Our target is a bacterial DNA-binding transcriptional regulator of the PadR family. The site we are looking at spans helices and strands, and it mixes exposed aromatic rings with a run of positively charged side chains.

Here is the target sequence: MDGESDLFESLRAELRRGSLSLAVLARLRVERYGYTLRQALAEDGLDMEESTLYPLLRRLEAQGLLVSEWREEEKRKKRFYVLSPAGEIMLERLIGEWQAISASLEKITGKAV

And here is the starting design, a minibinder of 72 residues: QSPMEASAGAGSESWAAYVAVFREIRSVARSEKAKSKFDKAFAKVDGATTGEERDDVEEELLDAVDEEDAAQ

Structure prediction before any mutation:
């Protein structure tokens, strides 16, 4: 609640930010709309802060990593997202980079290296 | 960085306060297509009471922002 708690949450958010993009790309190997994606990430332990998910999706699409399509259902439109071909390639590169970072951090923190 | 991303990163906000940011953007929008998209989304705001409904409205509002940005 005090300054130390706020500092931890700030550093936690920084730590999680990069992994959130990777997780979003990974979950979008299968087509989803934003609400179902939010629920899936929450079940994976990567619950989204308010007003975070949709701006991220729009940015990833603008970068050419996602494609989207509006689809009408009985009462409402849903916007569905899935990886583009460039997004698939980028995801594989990012998984590789994550693995390298993880190995480096294990060495630095003195865990199991 | 868009004004919406900056506002969205400010921490927990009420739904009304979040929508108000989009109303400010609407008030200075120049694209007629963007204005139409905003106004259609705003018509749904009062009826959006569930998380899924609000997500749907939020996506429509962000689509209107993208439309305005593309026109510049």
């Amino acid at each position: 609640m005090d300054g130390e708690s706020d500092l931890f949450e700030s550093l936690r958010a920084e730590l999680r930010r990069g992994s959130l993009s990777l997780a979003v790309l990974a979950r979008l190997r299968v087509e989803r709309y934003g609400y179902t994606l939010r629920q899936a990430l929450a079940e994976d332990g990567l619950d989204m802060e308010e007003s975070t998910l949709y701006p991220l999706l729009r940015r990833l699409e603008a970068q050419g990593l996602l494609v989207s399509e509006w689809r009408e259902e009985e009462k409402r439109k849903k916007r569905f997202y899935v990886l583009s071909p460039a997004g698939e390639i980028m995801l594989e590169r990012l998984i590789g980079e994550w693995q390298a970072i993880s190995a480096s951090l294990e060495k630095i923190t003195g865990k199991a290296v | 960085q868009s004004p919406m991303e900056a506002s969205a990163g400010a921490g927990s906000e009420s739904w009304a306060a979040y929508v108000a940011v989009f109303r400010e953007i609407r008030s200075v929008a120049r694209s007629e297509k963007a204005k139409s998209k905003f106004d259609k989304a705003f018509a749904k705001v009062d009826g959006a009471t569930t998380g899924e409904e609000r997500d749907d409205v939020e996506e429509e509002l962000l689509d209107a922002v993208d439309e305005e940005d593309a026109a510049q």

The binder meets the site mainly through helix 4, whose acidic side chains face the target's Arg38, Arg58, Arg76 and Lys78. All structures and outcomes here come from predictions of the interface, and none has been checked by experiment. Each trial edits the best design so far, which we call the reference, and is compared with it.

## Trial 1: p.Glu60Gly

We begin on helix 4 with p.Glu60Gly, removing a glutamate that only grazes the target's Trp70. The variant ranks about level with the reference, so we keep the starting design. Gly60 makes no lasting contact, and the binder sits in a different pose. The glutamate seems dispensable here, though the shift in pose complicates that reading.

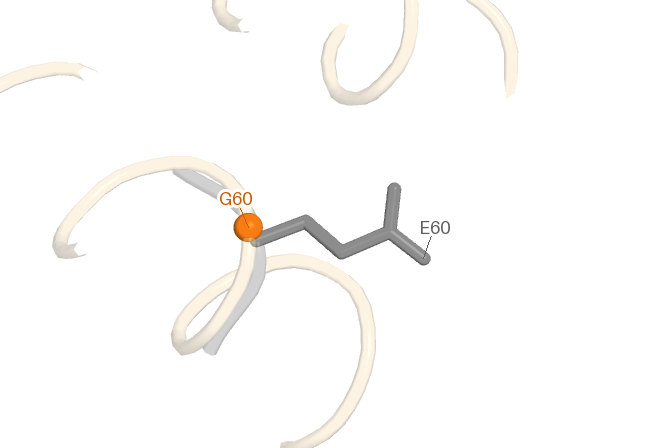
The p.Glu60Gly edit, with the old binder laid onto the new pose, the old side chain gray and the new one orange; target residues are blue in close-ups, but none is near enough to appear here. Only one of the repeated predictions is pictured each time, with dashes for its possible hydrogen bonds; the text goes by what most predictions agree on, which may be fewer bonds.

## Trial 2: p.Tyr18Asn

On helix 2, p.Tyr18Asn replaces a ring that rests against the target's Ser51 with a small amide. Predicted binding weakens, and Tyr18 stays. The variant cannot be placed reliably on the target, so we have no new contacts to inspect. Perhaps asparagine is too short to cover the same surface, or the ring also supports the binder's fold.

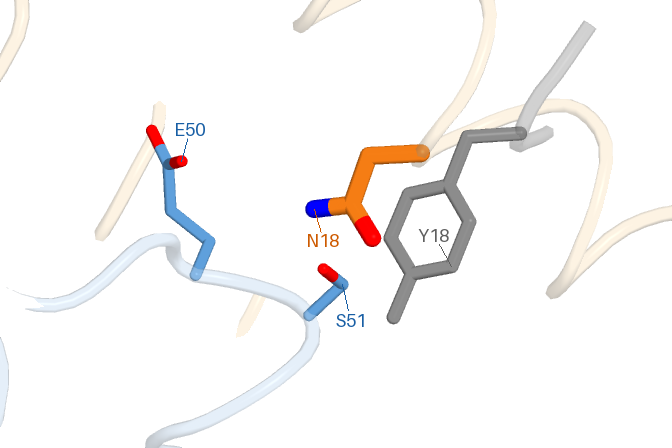
The binder's p.Tyr18Asn edit, with target residues Glu50 and Ser51.

## Trial 3: p.Glu5Val and p.Asp66Thr

Now we take p.Glu5Val and p.Asp66Thr together. Glu5, on helix 1, forms a salt bridge with the target's Arg59, while Asp66, on helix 4, lies against the target's Arg58 and pairs with its charge. This variant ranks far lower and is dropped. No dependable pose emerges. Losing acidic partners for the arginines is a plausible cause, but we cannot divide the blame between the edits.

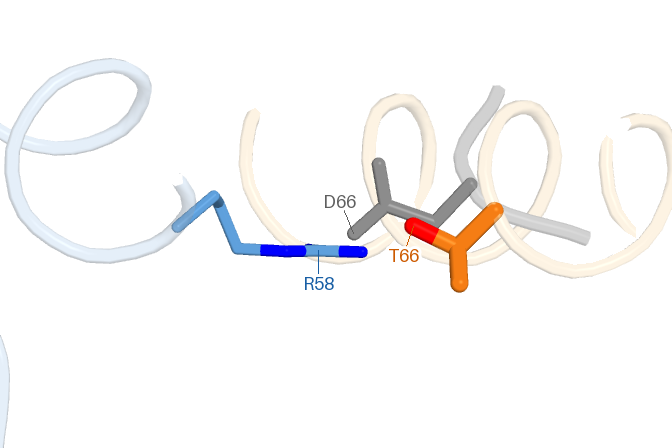
The p.Asp66Thr edit beside target Arg58, with the variant laid onto the reference pose.

## Trial 4: p.Ser12Gly

The edit p.Ser12Gly falls in a binder loop, where the serine has no consistent contact with the target. The result ranks lower, so the reference stands. The variant's placement is uncertain, and the contacts do not explain the loss. One possibility is that glycine makes the loop too flexible.

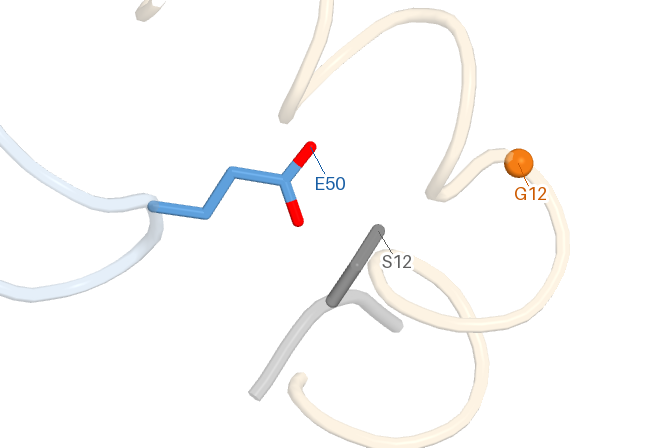
The p.Ser12Gly edit near target Glu50, with the variant superimposed on the reference pose.

## Trial 5: p.Asp63Ala

Back on helix 4, p.Asp63Ala trims an aspartate that leans on the target's Trp70. The variant is predicted to bind far more weakly, and we keep Asp63. With alanine, the binder finds no convincing pose. Since alanine generally suits a helix, the likelier problem is the missing carboxylate, which sat near the target's Arg58 and Arg79.

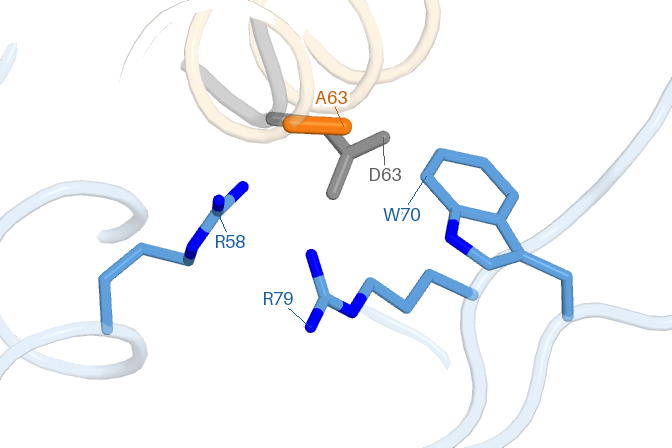
The p.Asp63Ala edit, overlaid on the reference pose, with target Arg58, Trp70 and Arg79.

## Trial 6: p.Asp66Glu

With p.Asp66Glu, the binder residue that touches and salt-bridges the target's Arg58 keeps its charge and grows by a methylene group. This design ranks higher and becomes the reference. Glu66 preserves those interactions and also bridges to the target's Arg79, while elsewhere the binder's Glu53 settles against target Arg76. The extra reach probably lets the side chain fit better along Arg58.

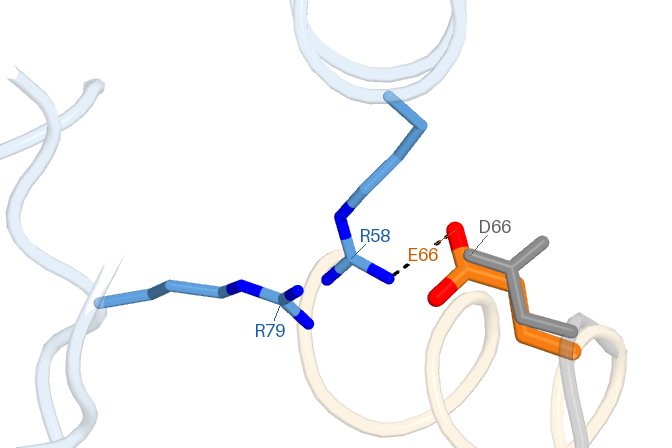
The binder's p.Asp66Glu edit, with target Arg58 and Arg79.

## Trial 7: p.Ala10Leu

On helix 1, p.Ala10Leu enlarges an alanine that just brushes the target's Glu50. The ranking falls, and the edit is left behind. Leu10 finds no stable partner, and the binder's Glu53 no longer rests against target Arg76. In this setting, the added bulk appears to bring nothing to the interface.

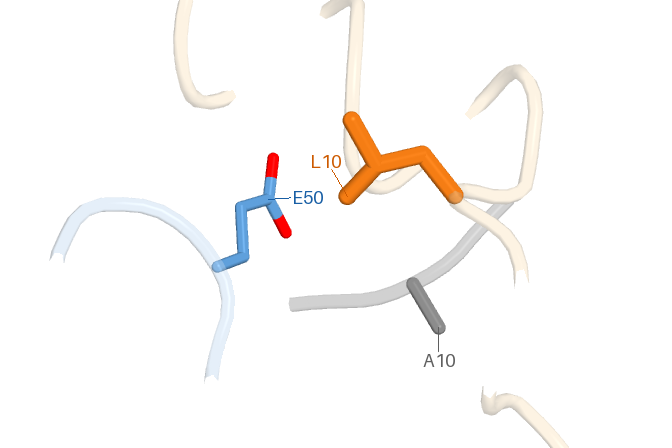
The binder's p.Ala10Leu edit, with target Glu50.

## Trial 8: p.Ser7Val

Nearby on helix 1, p.Ser7Val replaces a serine that has no regular partner on the target. Binding is predicted to be tighter, so Val7 joins Glu66 in the reference. The valine sits against the target's Pro55, although the packing of binder Glu53 against target Arg76 is lost. A proline ring offers a nonpolar surface, which likely suits valine better than it suits a hydroxyl group.

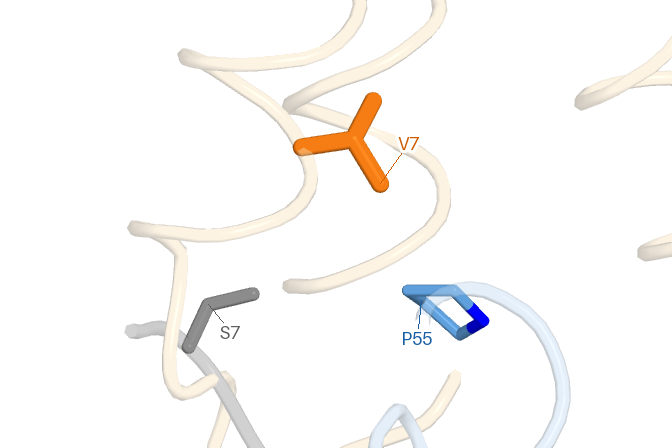
The p.Ser7Val edit beside target Pro55, with the old binder laid onto the new pose.

## Trial 9: p.Ala10Leu

Here p.Ala10Leu is tried with Val7 in place, and the alanine it replaces has no persistent target contact. The variant ranks lower than the reference, and we retain alanine. Leu10 only skims the target's Ser51. It may be leaving a greasy side chain mostly exposed, but the contacts offer no clear explanation.

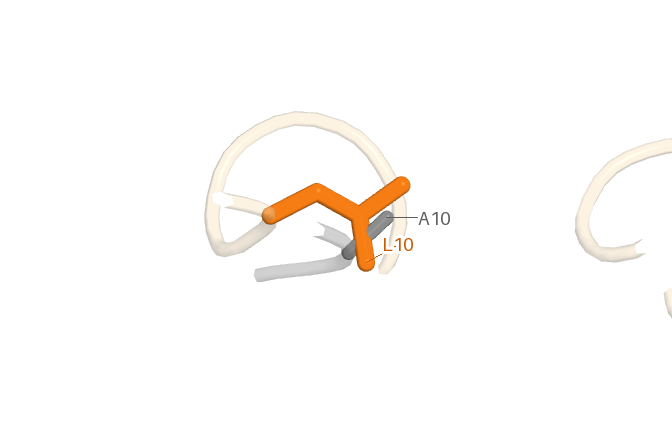
The binder's p.Ala10Leu edit, with no target residue close enough to be drawn.

## Trial 10: p.Glu66Arg

The edit p.Glu66Arg reverses a charge on helix 4. In the current reference, Glu66 lies along the target's Arg58 and forms a salt bridge with it. Predicted binding becomes far weaker, and Glu66 stays. We get no trustworthy pose, but repulsion is a reasonable inference, because the new arginine would face the target's Arg58 and Arg79.

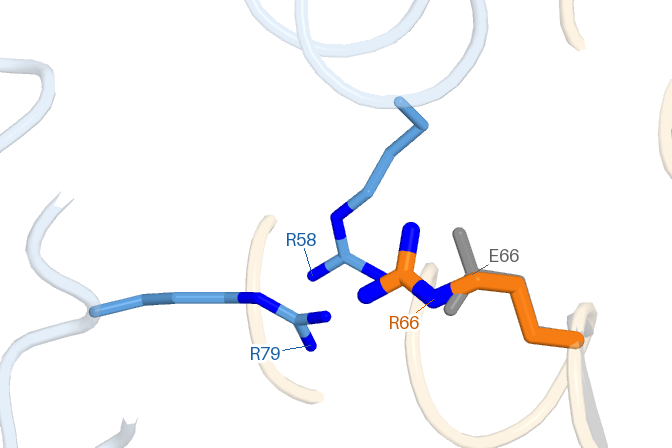
The p.Glu66Arg edit, placed on the reference pose, with target Arg58 and Arg79.

## Trial 11: p.Asp63Met

Next, p.Asp63Met puts a flexible, nonpolar side chain in place of an aspartate that now both touches target Trp70 and forms a salt bridge with target Arg79. The design ranks far lower and is set aside. Its position on the target is unresolved. Methionine could in principle lie against tryptophan, but it cannot replace the charge pairing, which may be what matters.

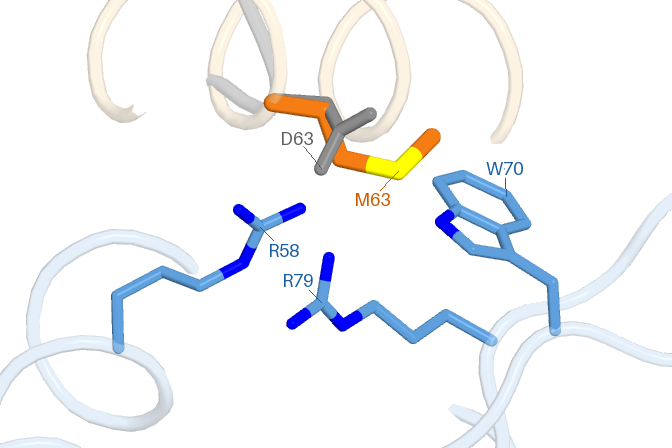
The p.Asp63Met edit, laid onto the reference pose, with target Arg58, Trp70 and Arg79.

## Trial 12: p.Glu66Leu

With p.Glu66Leu, we exchange the glutamate that contacts and salt-bridges target Arg58 for a neutral side chain. Predicted binding is essentially unchanged, and the reference keeps Glu66. Leu66 still lies against Arg58, and the binder's Met4 gains contact with target Pro55. So the salt bridge looks optional at this position, perhaps because packing, here or at Met4, makes up for it.

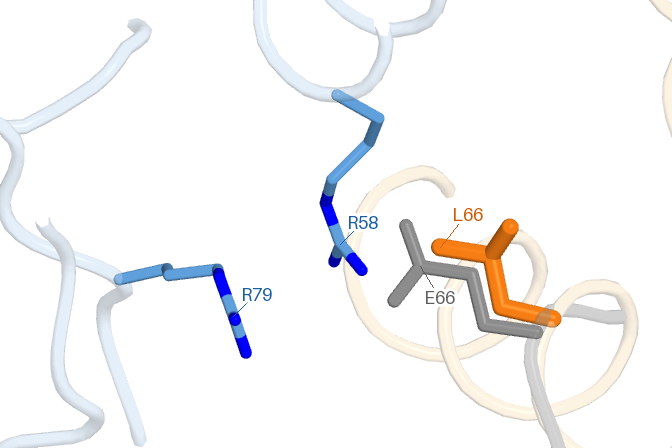
The binder's p.Glu66Leu edit, with target Arg58 and Arg79.

## Trial 13: p.Asp63Trp

The edit p.Asp63Trp brings a large aromatic ring to the spot where aspartate meets the target's Trp70 and pairs with its Arg79. This variant is predicted to bind far more weakly, and Asp63 remains. No reliable pose is found. Small, flexible and aromatic replacements have now all fared badly, which suggests that their shared lack of a compact acidic group is the trouble.

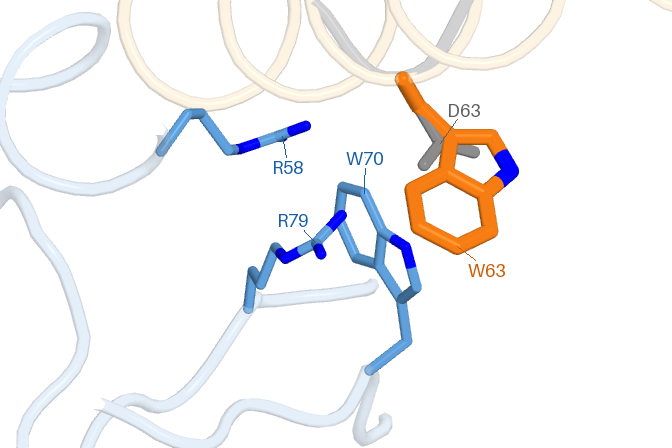
The p.Asp63Trp edit, superimposed on the reference pose, with target Arg58, Trp70 and Arg79.

## Trial 14: p.Glu58Tyr

In the middle of helix 4, p.Glu58Tyr changes a binder glutamate that rests on the target's Tyr54. The variant ranks higher and takes over as the reference. Tyr58 keeps that contact and extends to target Glu50. The ring probably offers more packing surface while removing a negative charge near that acidic residue.

The rest of the interface adjusts too. The binder's Ala8, Tyr18 and Glu52 gain packing against the target's Pro55, Glu50 and Tyr33, respectively. Meanwhile, binder Asp56 loses its packing against target Lys78, as does binder Glu59 against target Arg79.

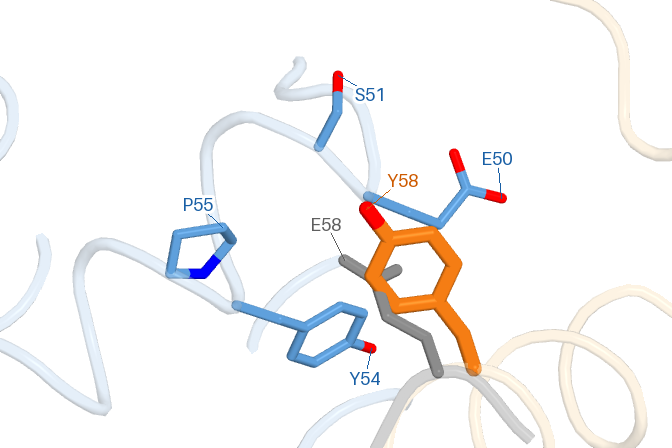
The binder's p.Glu58Tyr edit, with target Glu50, Ser51, Tyr54 and Pro55.

## Trial 15: p.Glu53Gln

Near the start of helix 4, p.Glu53Gln neutralizes a glutamate that lies against the target's Arg76 and forms a salt bridge with it. The ranking hardly moves, so the edit is not carried forward. Gln53 keeps the packing without the bridge. That charge pair seems to add little, possibly because the binder's Asp56 can also pair with Arg76.

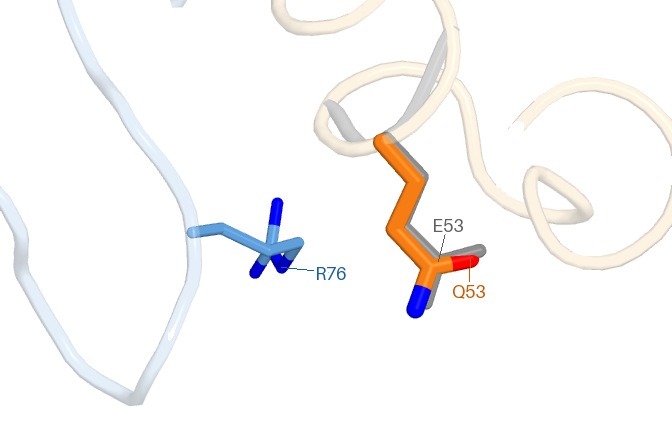
The binder's p.Glu53Gln edit, with target Arg76.

## Trial 16: p.Ala10Leu and p.Ser12Lys

This trial combines p.Ala10Leu on helix 1 with p.Ser12Lys in the adjoining loop. In the reference, Ala10 lightly brushes target Ser51, and Ser12 now hydrogen-bonds to target Glu49, including through the backbone. The pair is predicted to bind more tightly, and both edits enter the reference.

Leu10 still only grazes Ser51, while Lys12 lies against Glu49 without the serine's hydrogen bonds. A positive side chain may suit this acidic edge of the target, although no salt bridge appears. Leucine alone ranks lower in earlier backgrounds, so it is tempting to credit lysine, but neither edit is tested alone in this one.

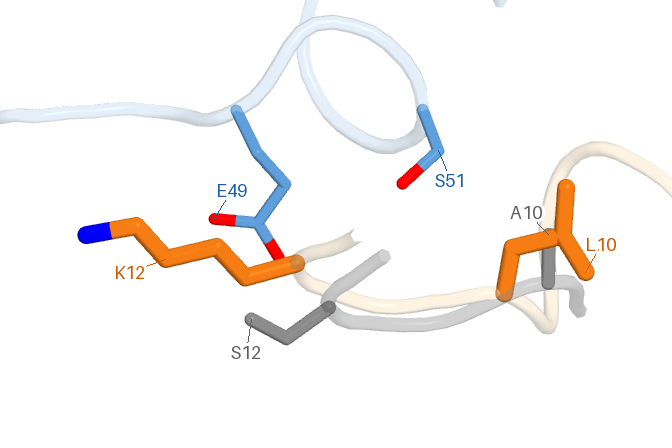
The binder's p.Ser12Lys and p.Ala10Leu edits, with target Glu49 and Ser51.

## What this target wants

The best design overall comes from trial 16 and ranks far higher than the start, with a confidently predicted interface. It carries p.Ser7Val, p.Ala10Leu, p.Ser12Lys, p.Glu58Tyr and p.Asp66Glu.

Here is its sequence: QSPMEAVAGLGKESWAAYVAVFREIRSVARSEKAKSKFDKAFAKVDGATTGEERDDVYEELLDAVEEEDAAQ

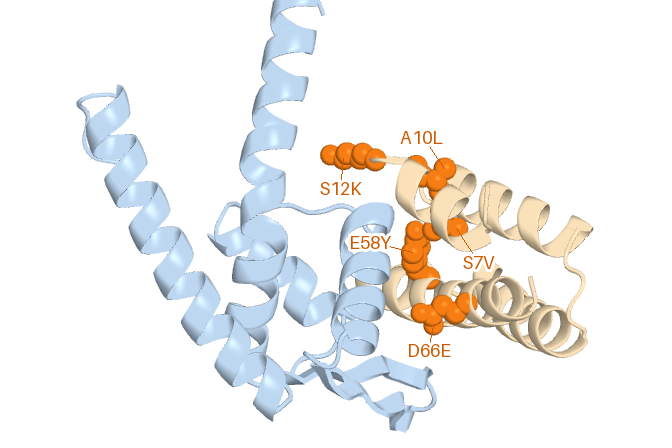
The whole final complex, with the target pale blue, the binder pale orange and the side chains that differ from the start shown as orange spheres.

The predictions favor an acidic helix 4 laid across the target's basic and aromatic residues. In the final model, binder Glu52, Asp55, Asp56 and Glu59 form salt bridges, and Leu62 rests on target Tyr54, Pro55 and Arg58, though none of these binder positions is tested by an edit. The strongest evidence is for the binder's Asp63, which touches target Trp70 and pairs with target Arg58 and Arg79.

Not every position needs an acid. At binder position 66, glutamate outranks aspartate and leucine does about as well as glutamate. Position 53 accepts glutamine, and position 58 favors tyrosine against target Glu50 and Tyr54.

Beyond that helix, the predictions favor keeping the binder's Tyr18 and offering nonpolar surface to target Pro55. Binder Val7 provides it when first introduced, while Met4 and Ala8 do so in the final model. The binder's Leu10 and Lys12 are supported only as a pair.

As for what to avoid, the predictions argue against glycine at binder position 12, asparagine at 18, and valine at 5 combined with threonine at 66. Among single edits, they weigh most heavily against arginine at 66 and against trading Asp63 for a nonpolar side chain.